Minibinder design against a Panpulmonata CUB domain-containing protein

The target is a CUB domain-containing protein from Panpulmonata, possibly a single domain of it.

Target sequence: MSCTDLWPIALSVFIIVSSPVFCKGKTNGRVIQTLEDEIGAENFTYYKLHRSGALRLELKSLLGDVDIYVSTEVQHPDYSNYDLKSETCGLDVIQIPSTMSRPVYIALFGHPNYLLSKYRLSTLEVEEPALDDYEILVDKYE

Starting minibinder: QPEVYEFDANNPFFREFFERNGPPGPPEEGRIRSRAALQSLYWFAMERLRESTDPAERREALELARQARDELRRRQ

Here is the predicted structure of the unmutated complex.
Amino acid sequence: MSCTDLWPIALSVFIIVSSPVFCKGKTNGRVIQTLEDEIGAENFTYYKLHRSGALRLELKSLLGDVDIYVSTEVQHPDYSNYDLKSETCGLDVIQIPSTMSRPVYIALFGHPNYLLSKYRLSTLEVEEPALDDYEILVDKYE
Amino acid sequence: QPEVYEFDANNPFFREFFERNGPPGPPEEGRIRSRAALQSLYWFAMERLRESTDPAERREALELARQARDELRRRQ
Repeated sequence: MSCTDLWPIALSVFIIVSSPVFCKGKTNGRVIQTLEDEIGAENFTYYKLHRSGALRLELKSLLGDVDIYVSTEVQHPDYSNYDLKSETCGLDVIQIPSTMSRPVYIALFGHPNYLLSKYRLSTLEVEEPALDDYEILVDKYE
Repeated sequence: QPEVYEFDANNPFFREFFERNGPPGPPEEGRIRSRAALQSLYWFAMERLRESTDPAERREALELARQARDELRRRQ
């Protein structure tokens, strides 16, 4: 079992549930692109991200489970070769800093336990904290 | 410049970060090697500072953000 936390009910009924830590991955951002596709067990699908600026990748597993690996140095990232990754259940989030070189190579991996997985991959334009923002926040929380 | 940043591996804030994001590149215990991973760590800590109401969690996030920022500035 790869999931140990509460996960949202993904269907049409809206139930107001306490928003624990796992809901944190949906902070505000402007959606630039969304795509959906299918992937088989143990298969990889690759994408390149050319867009500059601070971005967030959100990978929603609509069926099955899909993992994401990201690198600027390896064109085909995997579980052993990545700069950033997310292997959680349901929703995976990767935050791409503006200083990370482009293109960014993205690999999606279908979890071996699911013969077929379906996913939605969204790219969002986001604001990243500047290094100077630390000093502003430390004054606030002292 | 080595891309390795060494920090206290027993800090529960770092453990949570690694459990969610994995170590950057091939695993090296308690180390963050790339600038991108350091920036993600800083981003993570800053988000927790903005969202958390738990004083202990905020204190850990503040220290983590400071360490990451200092290392990012050192590598410039």

All structures and binding outcomes here are computed predictions, with no measured affinities behind them.

Candidate 1. Engagement of the target by the Pro23Leu variant is predicted to persist essentially unchanged. Pro23, in a binder loop, only grazes the target's Tyr82, and the leucine makes no lasting contact. With so little interaction either way, this side chain appears to matter little. The starting design remains the current lead.

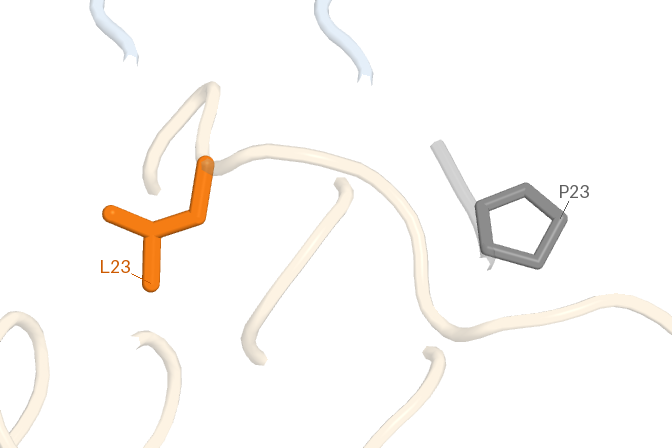
Pro23Leu, with the old binder overlaid on the new pose, the old side chain gray and the new one orange; target residues, blue in these close-ups, are too distant to be drawn. In every panel, a dashed line is a polar contact in that particular model; the description keeps to bonds found in a majority of the models.

Candidate 2. Applied to the current lead, Arg66Met is predicted to disfavor binding. Arg66, in the binder's third helix, lies against the ring of target Tyr134. With methionine, the binder can no longer be placed with confidence, so its new contacts are unknown. Methionine keeps a long, flexible chain but drops the charged group, suggesting that a greasy contact alone is insufficient. The mutation is discarded.

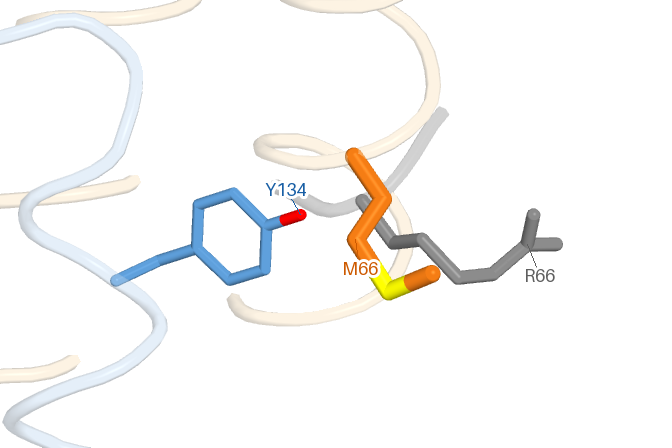
Arg66Met, shown with target Tyr134.

Candidate 3. Arg66Tyr is likely a setback for predicted binding. An aromatic ring could in principle stack with target Tyr134, but the arginine's contact again gives way to an uncertain pose. Both replacements remove a positive charge, which may be useful beside an aromatic ring on this acidic target helix. Arg66 stays.

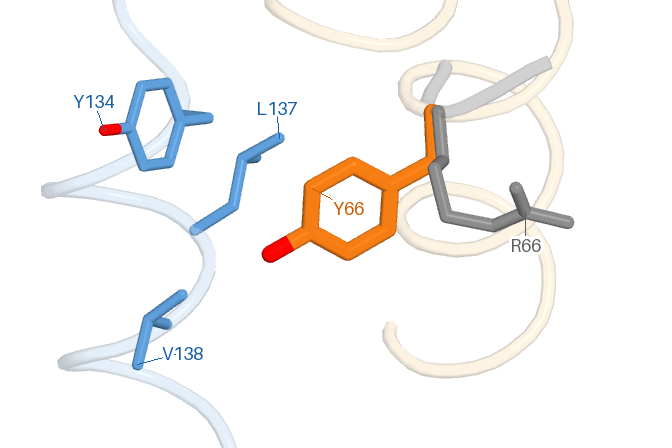
Arg66Tyr, shown with target Tyr134, Leu137 and Val138.

Candidate 4. Engagement of the target by the Glu47Gly variant is predicted to wane. Glu47, in the binder's second helix, hydrogen-bonds to Gln95 on a target strand, and the variant has no dependable pose. Glycine cannot make that side-chain bond and also tends to loosen helices, so either effect could contribute. The current lead stands.

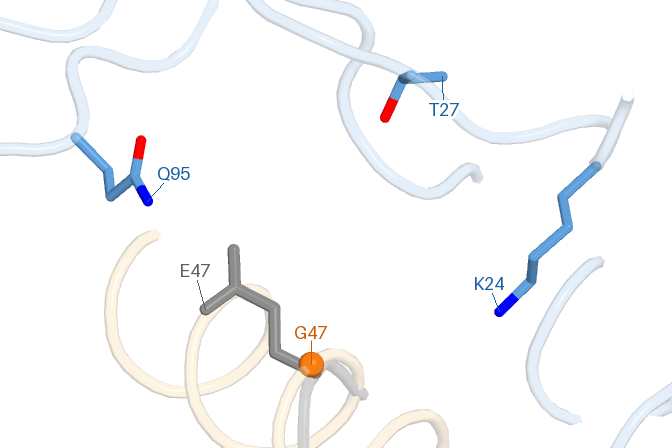
Glu47Gly, shown with target Lys24, Thr27 and Gln95.

Candidate 5. Applied to the current lead, Tyr42Val is predicted to be roughly binding-neutral. Tyr42, in the second helix, rests against target Pro129, Ala130, Leu131 and Tyr134 and hydrogen-bonds to the backbone of the last three. Valine merely brushes Leu131, and the pose shifts. Binder Ala36, Trp43 and Met46 pick up target Asp83, Pro97 and Leu131, respectively. Meanwhile Met46 loses target Asp133 and Leu137, and binder Leu49 also leaves Leu137. The new contacts may offset the losses, but the mutation is not kept.

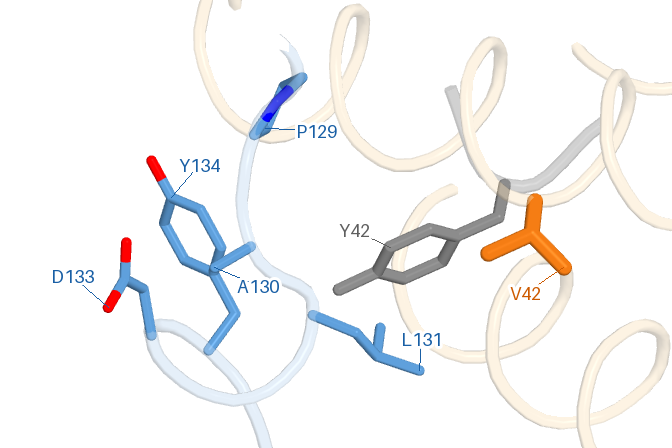
Tyr42Val, shown with target Pro129, Ala130, Leu131, Asp133 and Tyr134.

Candidate 6. Ala37Pro is likely an improvement in predicted binding. Ala37, in the loop leading into the second helix, only skims target Asp83 and Leu84, whereas proline settles against Leu84 and Met100. The backbone of binder Gly22 also gains a hydrogen bond to target Tyr82, and binder Trp43 reaches target Pro97. The proline ring plausibly suits this nonpolar patch while stiffening the loop. This candidate becomes the current lead.

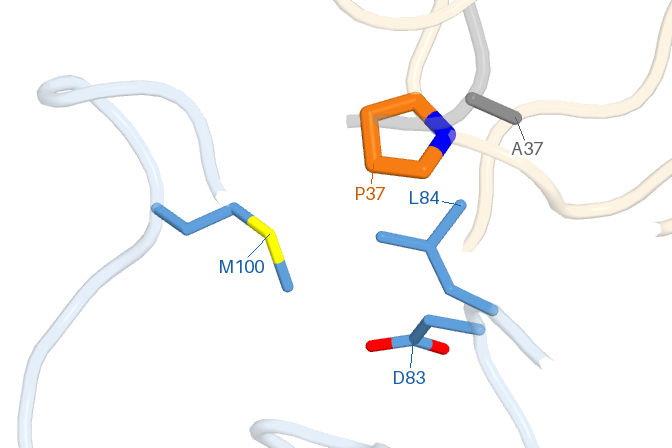
Ala37Pro, shown with target Asp83, Leu84 and Met100.

Candidate 7. Engagement of the target by the Pro24Ala variant is predicted to stay about level. The loop proline has only a glancing contact with target Tyr82. Alanine lies against that residue and hydrogen-bonds to it through the backbone, while binder Asn21 gains a hydrogen bond to the backbone of target Val93. The contacts do not explain why these additions bring no gain. Pro24 is retained.

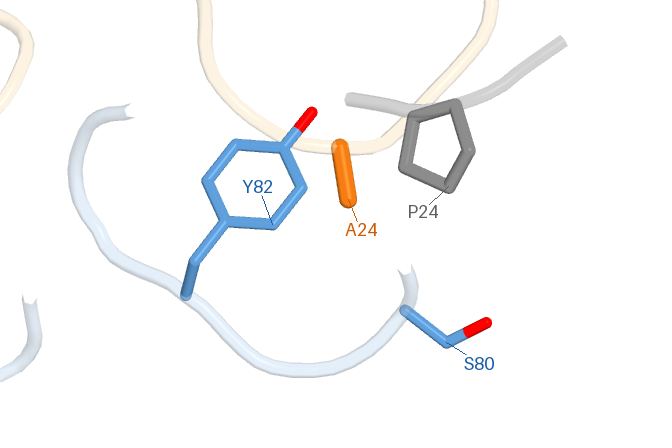
Pro24Ala, shown with target Ser80 and Tyr82, with the old binder overlaid on the new pose.

Candidate 8. Applied to the current lead, Glu47Leu is predicted to disfavor binding strongly. Leucine cannot reproduce the hydrogen bond to target Gln95, and the binder's placement becomes unreliable. Because leucine is a good helix former, helix loosening is unlikely to explain both this result and the glycine one. Loss of the polar, charged side chain is the simpler inference. Glu47 stays.

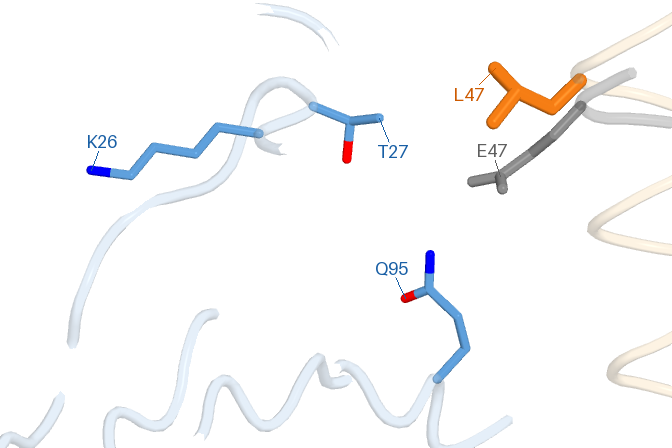
Glu47Leu, shown with target Lys26, Thr27 and Gln95.

Candidate 9. Leu49Ala is likely an improvement in the modelled binding. Leu49, in the second helix, presses against target Leu137, while alanine only brushes Leu137 and Tyr141. Binder Leu62, in the third helix, now takes up contact with Leu137. The smaller side chain may let the target helix settle more comfortably against the two binder helices, with its leucine still covered. The current lead now carries Ala37Pro and Leu49Ala.

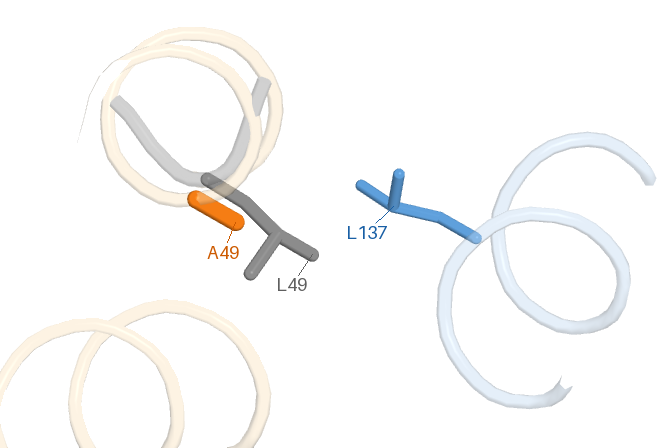
Leu49Ala, shown with target Leu137.

Candidate 10. With Ala36Val, Met46Gln, Ala65Glu and Leu72Met together, engagement of the target is predicted to wane sharply. In the current lead, Ala36 shares a backbone hydrogen bond with target Asp83, and Met46 nestles among target Pro129, Asp133, Tyr134 and Leu137. Binder Ala65 and Leu72 meet target Tyr134 and Leu131, respectively. The variant yields no trustworthy pose. Putting polar glutamine and charged glutamate into largely nonpolar contacts could be costly, but no single mutation can be blamed. All four are dropped.

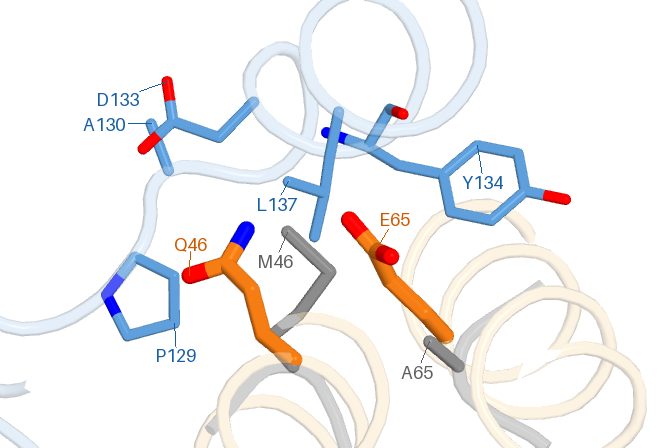
Met46Gln and Ala65Glu, shown with target Pro129, Ala130, Asp133, Tyr134 and Leu137, with the variant overlaid on the earlier design's pose.

Candidate 11. Applied together to the current lead, Phe13Leu, Ser40Val, Leu41Phe and Ala56Glu are predicted to favor binding. Positions 13, 41 and 56, in the first, second and third helices, make no lasting target contact before or after. Ser40, in the second helix, grazes target Leu84, Gln95 and Pro97, whereas valine sits firmly against Leu84 and Pro97. Binder Tyr42 loses both its packing and its hydrogen bond with target Tyr134. A better nonpolar fit at position 40 is a plausible explanation, though indirect effects of the other mutations cannot be excluded. All four enter the current lead.

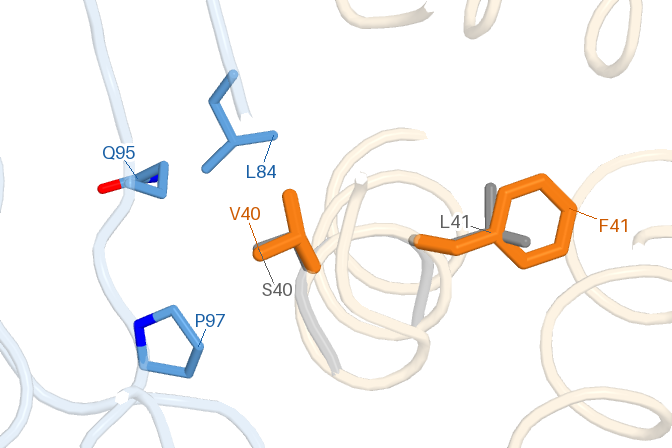
Ser40Val and Leu41Phe, shown with target Leu84, Gln95 and Pro97.

Candidate 12. Arg50Met is likely a setback for computed binding. Arg50, in the second helix, forms a salt bridge with target Asp133 and lies along Leu137. Methionine preserves the Leu137 contact but cannot pair with the aspartate. Although binder Tyr42 regains its packing with target Tyr134, this apparently does not make up for the lost charge pair. Arg50 is retained.

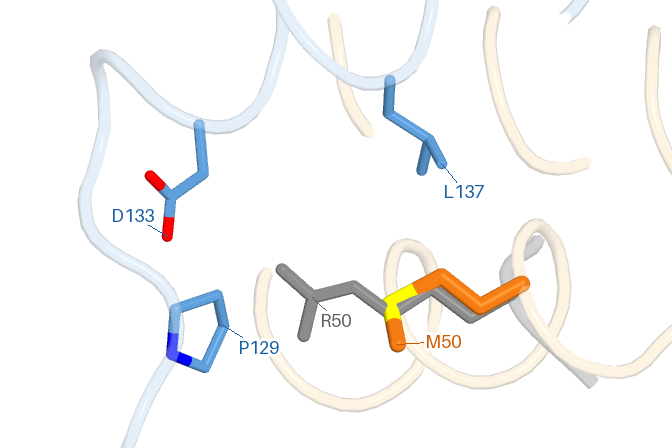
Arg50Met, shown with target Pro129, Asp133 and Leu137.

Candidate 13. Engagement of the target by the Ala65Met variant is predicted to weaken. Ala65, in the third helix, sits against target Tyr134, and methionine extends to Asp133 and Leu137 as well. However, binder Met46 loses target Asp133 and Tyr134, and binder Trp43 loses target Ala54. The larger side chain seems to compete for space that Met46 already fills. The current lead is unchanged.

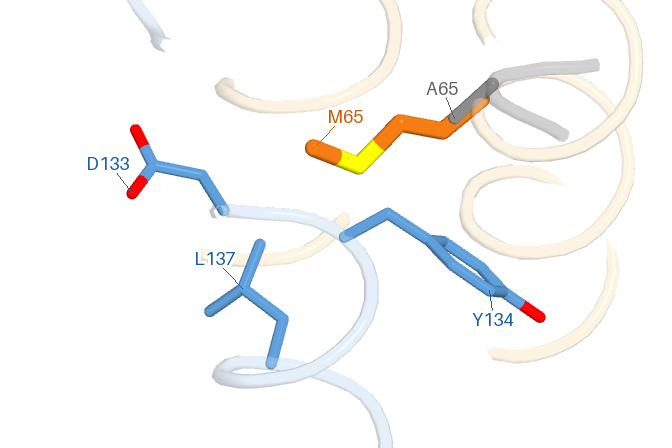
Ala65Met, shown with target Asp133, Tyr134 and Leu137.

Candidate 14. Applied jointly to the current lead, Gly22Asp, Val40Met, Glu47Ala and Arg69Met are predicted to disfavor binding heavily. Beforehand, the Gly22 backbone hydrogen-bonds to target Tyr82, Val40 covers target Leu84 and Pro97, and Glu47 bonds to target Gln95. Arg69, in the third helix, lies against target Leu131 and Tyr134 and forms a salt bridge with Glu135. Afterward, the binder cannot be positioned reliably. Losing Glu47 fits the earlier results, and methionine cannot form the salt bridge, but the individual effects are inseparable. None is kept.

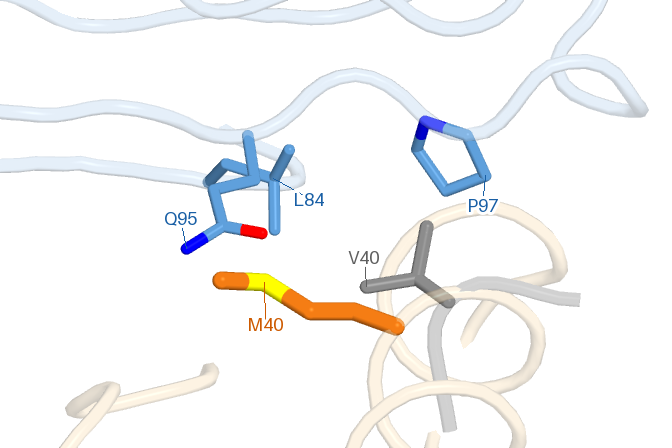
Val40Met, shown with target Leu84, Gln95 and Pro97.

Candidate 15. Glu47Ile is likely a setback for predicted affinity. The hydrogen bond to target Gln95 disappears, and isoleucine finds no stable partner. Binder Gln39 gains a hydrogen bond to target Thr99, but the binder loses Gly22's bond to target Tyr82, Arg35's salt bridge with target Asp83 and Pro37's contact with target Met100. Glu47 may therefore help hold the wider interface in register, and it stays.

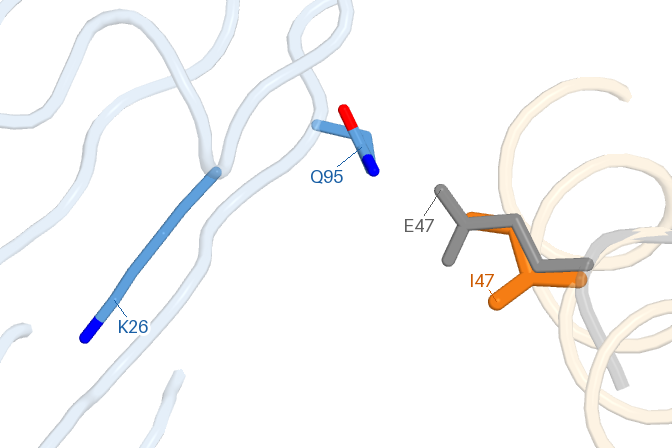
Glu47Ile, shown with target Lys26 and Gln95.

Candidate 16. Engagement of the target by the Pro24Gln variant is predicted to remain much the same. In the current lead, Pro24 has no persistent target contact, while glutamine rests against target Tyr82. As with alanine, the added contact brings no clear gain, suggesting a tolerant position at the edge of the interface. The mutation is not adopted.

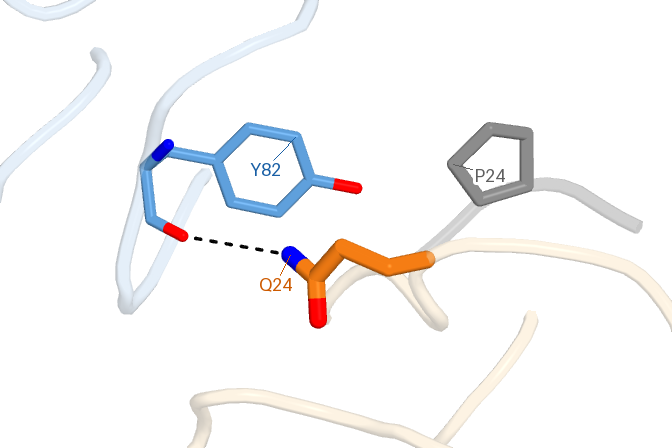
Pro24Gln, shown with target Tyr82, with the old binder overlaid on the new pose.

Candidate 17. Applied to the current lead, Gly22Asn is predicted to disfavor binding. The backbone hydrogen bond from this loop position to target Tyr82 is lost, and asparagine only skims Tyr82 and Lys85. Glycine may permit a backbone shape or close approach that a side chain hinders. Gly22 is retained.

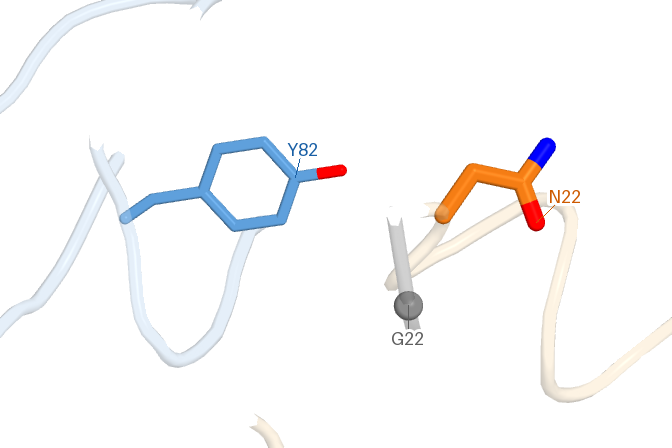
Gly22Asn, shown with target Tyr82.

The best design overall is candidate 11, which carries Phe13Leu, Ala37Pro, Ser40Val, Leu41Phe, Leu49Ala and Ala56Glu. It is predicted to bind far better than the starting design, and its interface is modelled with confidence.

Final minibinder: QPEVYEFDANNPLFREFFERNGPPGPPEEGRIRSRAPLQVFYWFAMERARESTDPEERREALELARQARDELRRRQ

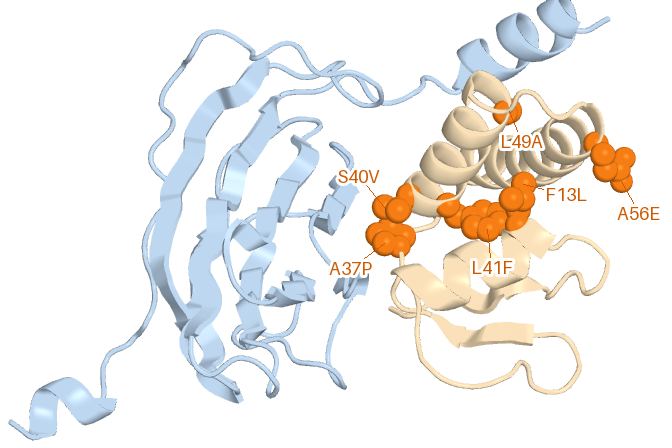
The whole final complex, with the target pale blue, the binder pale orange and the side chains that differ from the start as orange spheres.

Along the target helix from Leu131 to Tyr141, the predictions favor nonpolar packing flanked by positive charge. Binder Met46, Leu62 and Leu72 cover the hydrophobic residues, with small alanines preferred at 49 and 65. Arginine is favored at 50, opposite target Asp133, and at 66, against target Tyr134. Binder Arg69 and Arg73 add salt bridges to target Glu135, and Arg73 to Asp132, though neither arginine is tested alone.

Around target Leu84, Pro97 and Met100, the predictions favor compact nonpolar side chains: binder Pro37 and, less certainly, Val40. Binder Trp43, never mutated, spans target Gln95, Pro97 and the loop from Val126 to Pro129. Glutamate is favored at binder position 47 for its hydrogen bond to target Gln95, and glycine at 22 for its backbone bond to target Tyr82.

The predictions argue against replacing Glu47, Arg50 or Arg66 with nonpolar or aromatic residues, crowding position 65, or adding a side chain at 22. Binder positions 23, 24 and even the well-connected 42 tolerate the substitutions tried. For this target, predicted binding seems to depend more on a close fit and intact polar pairings than on simply adding contacts.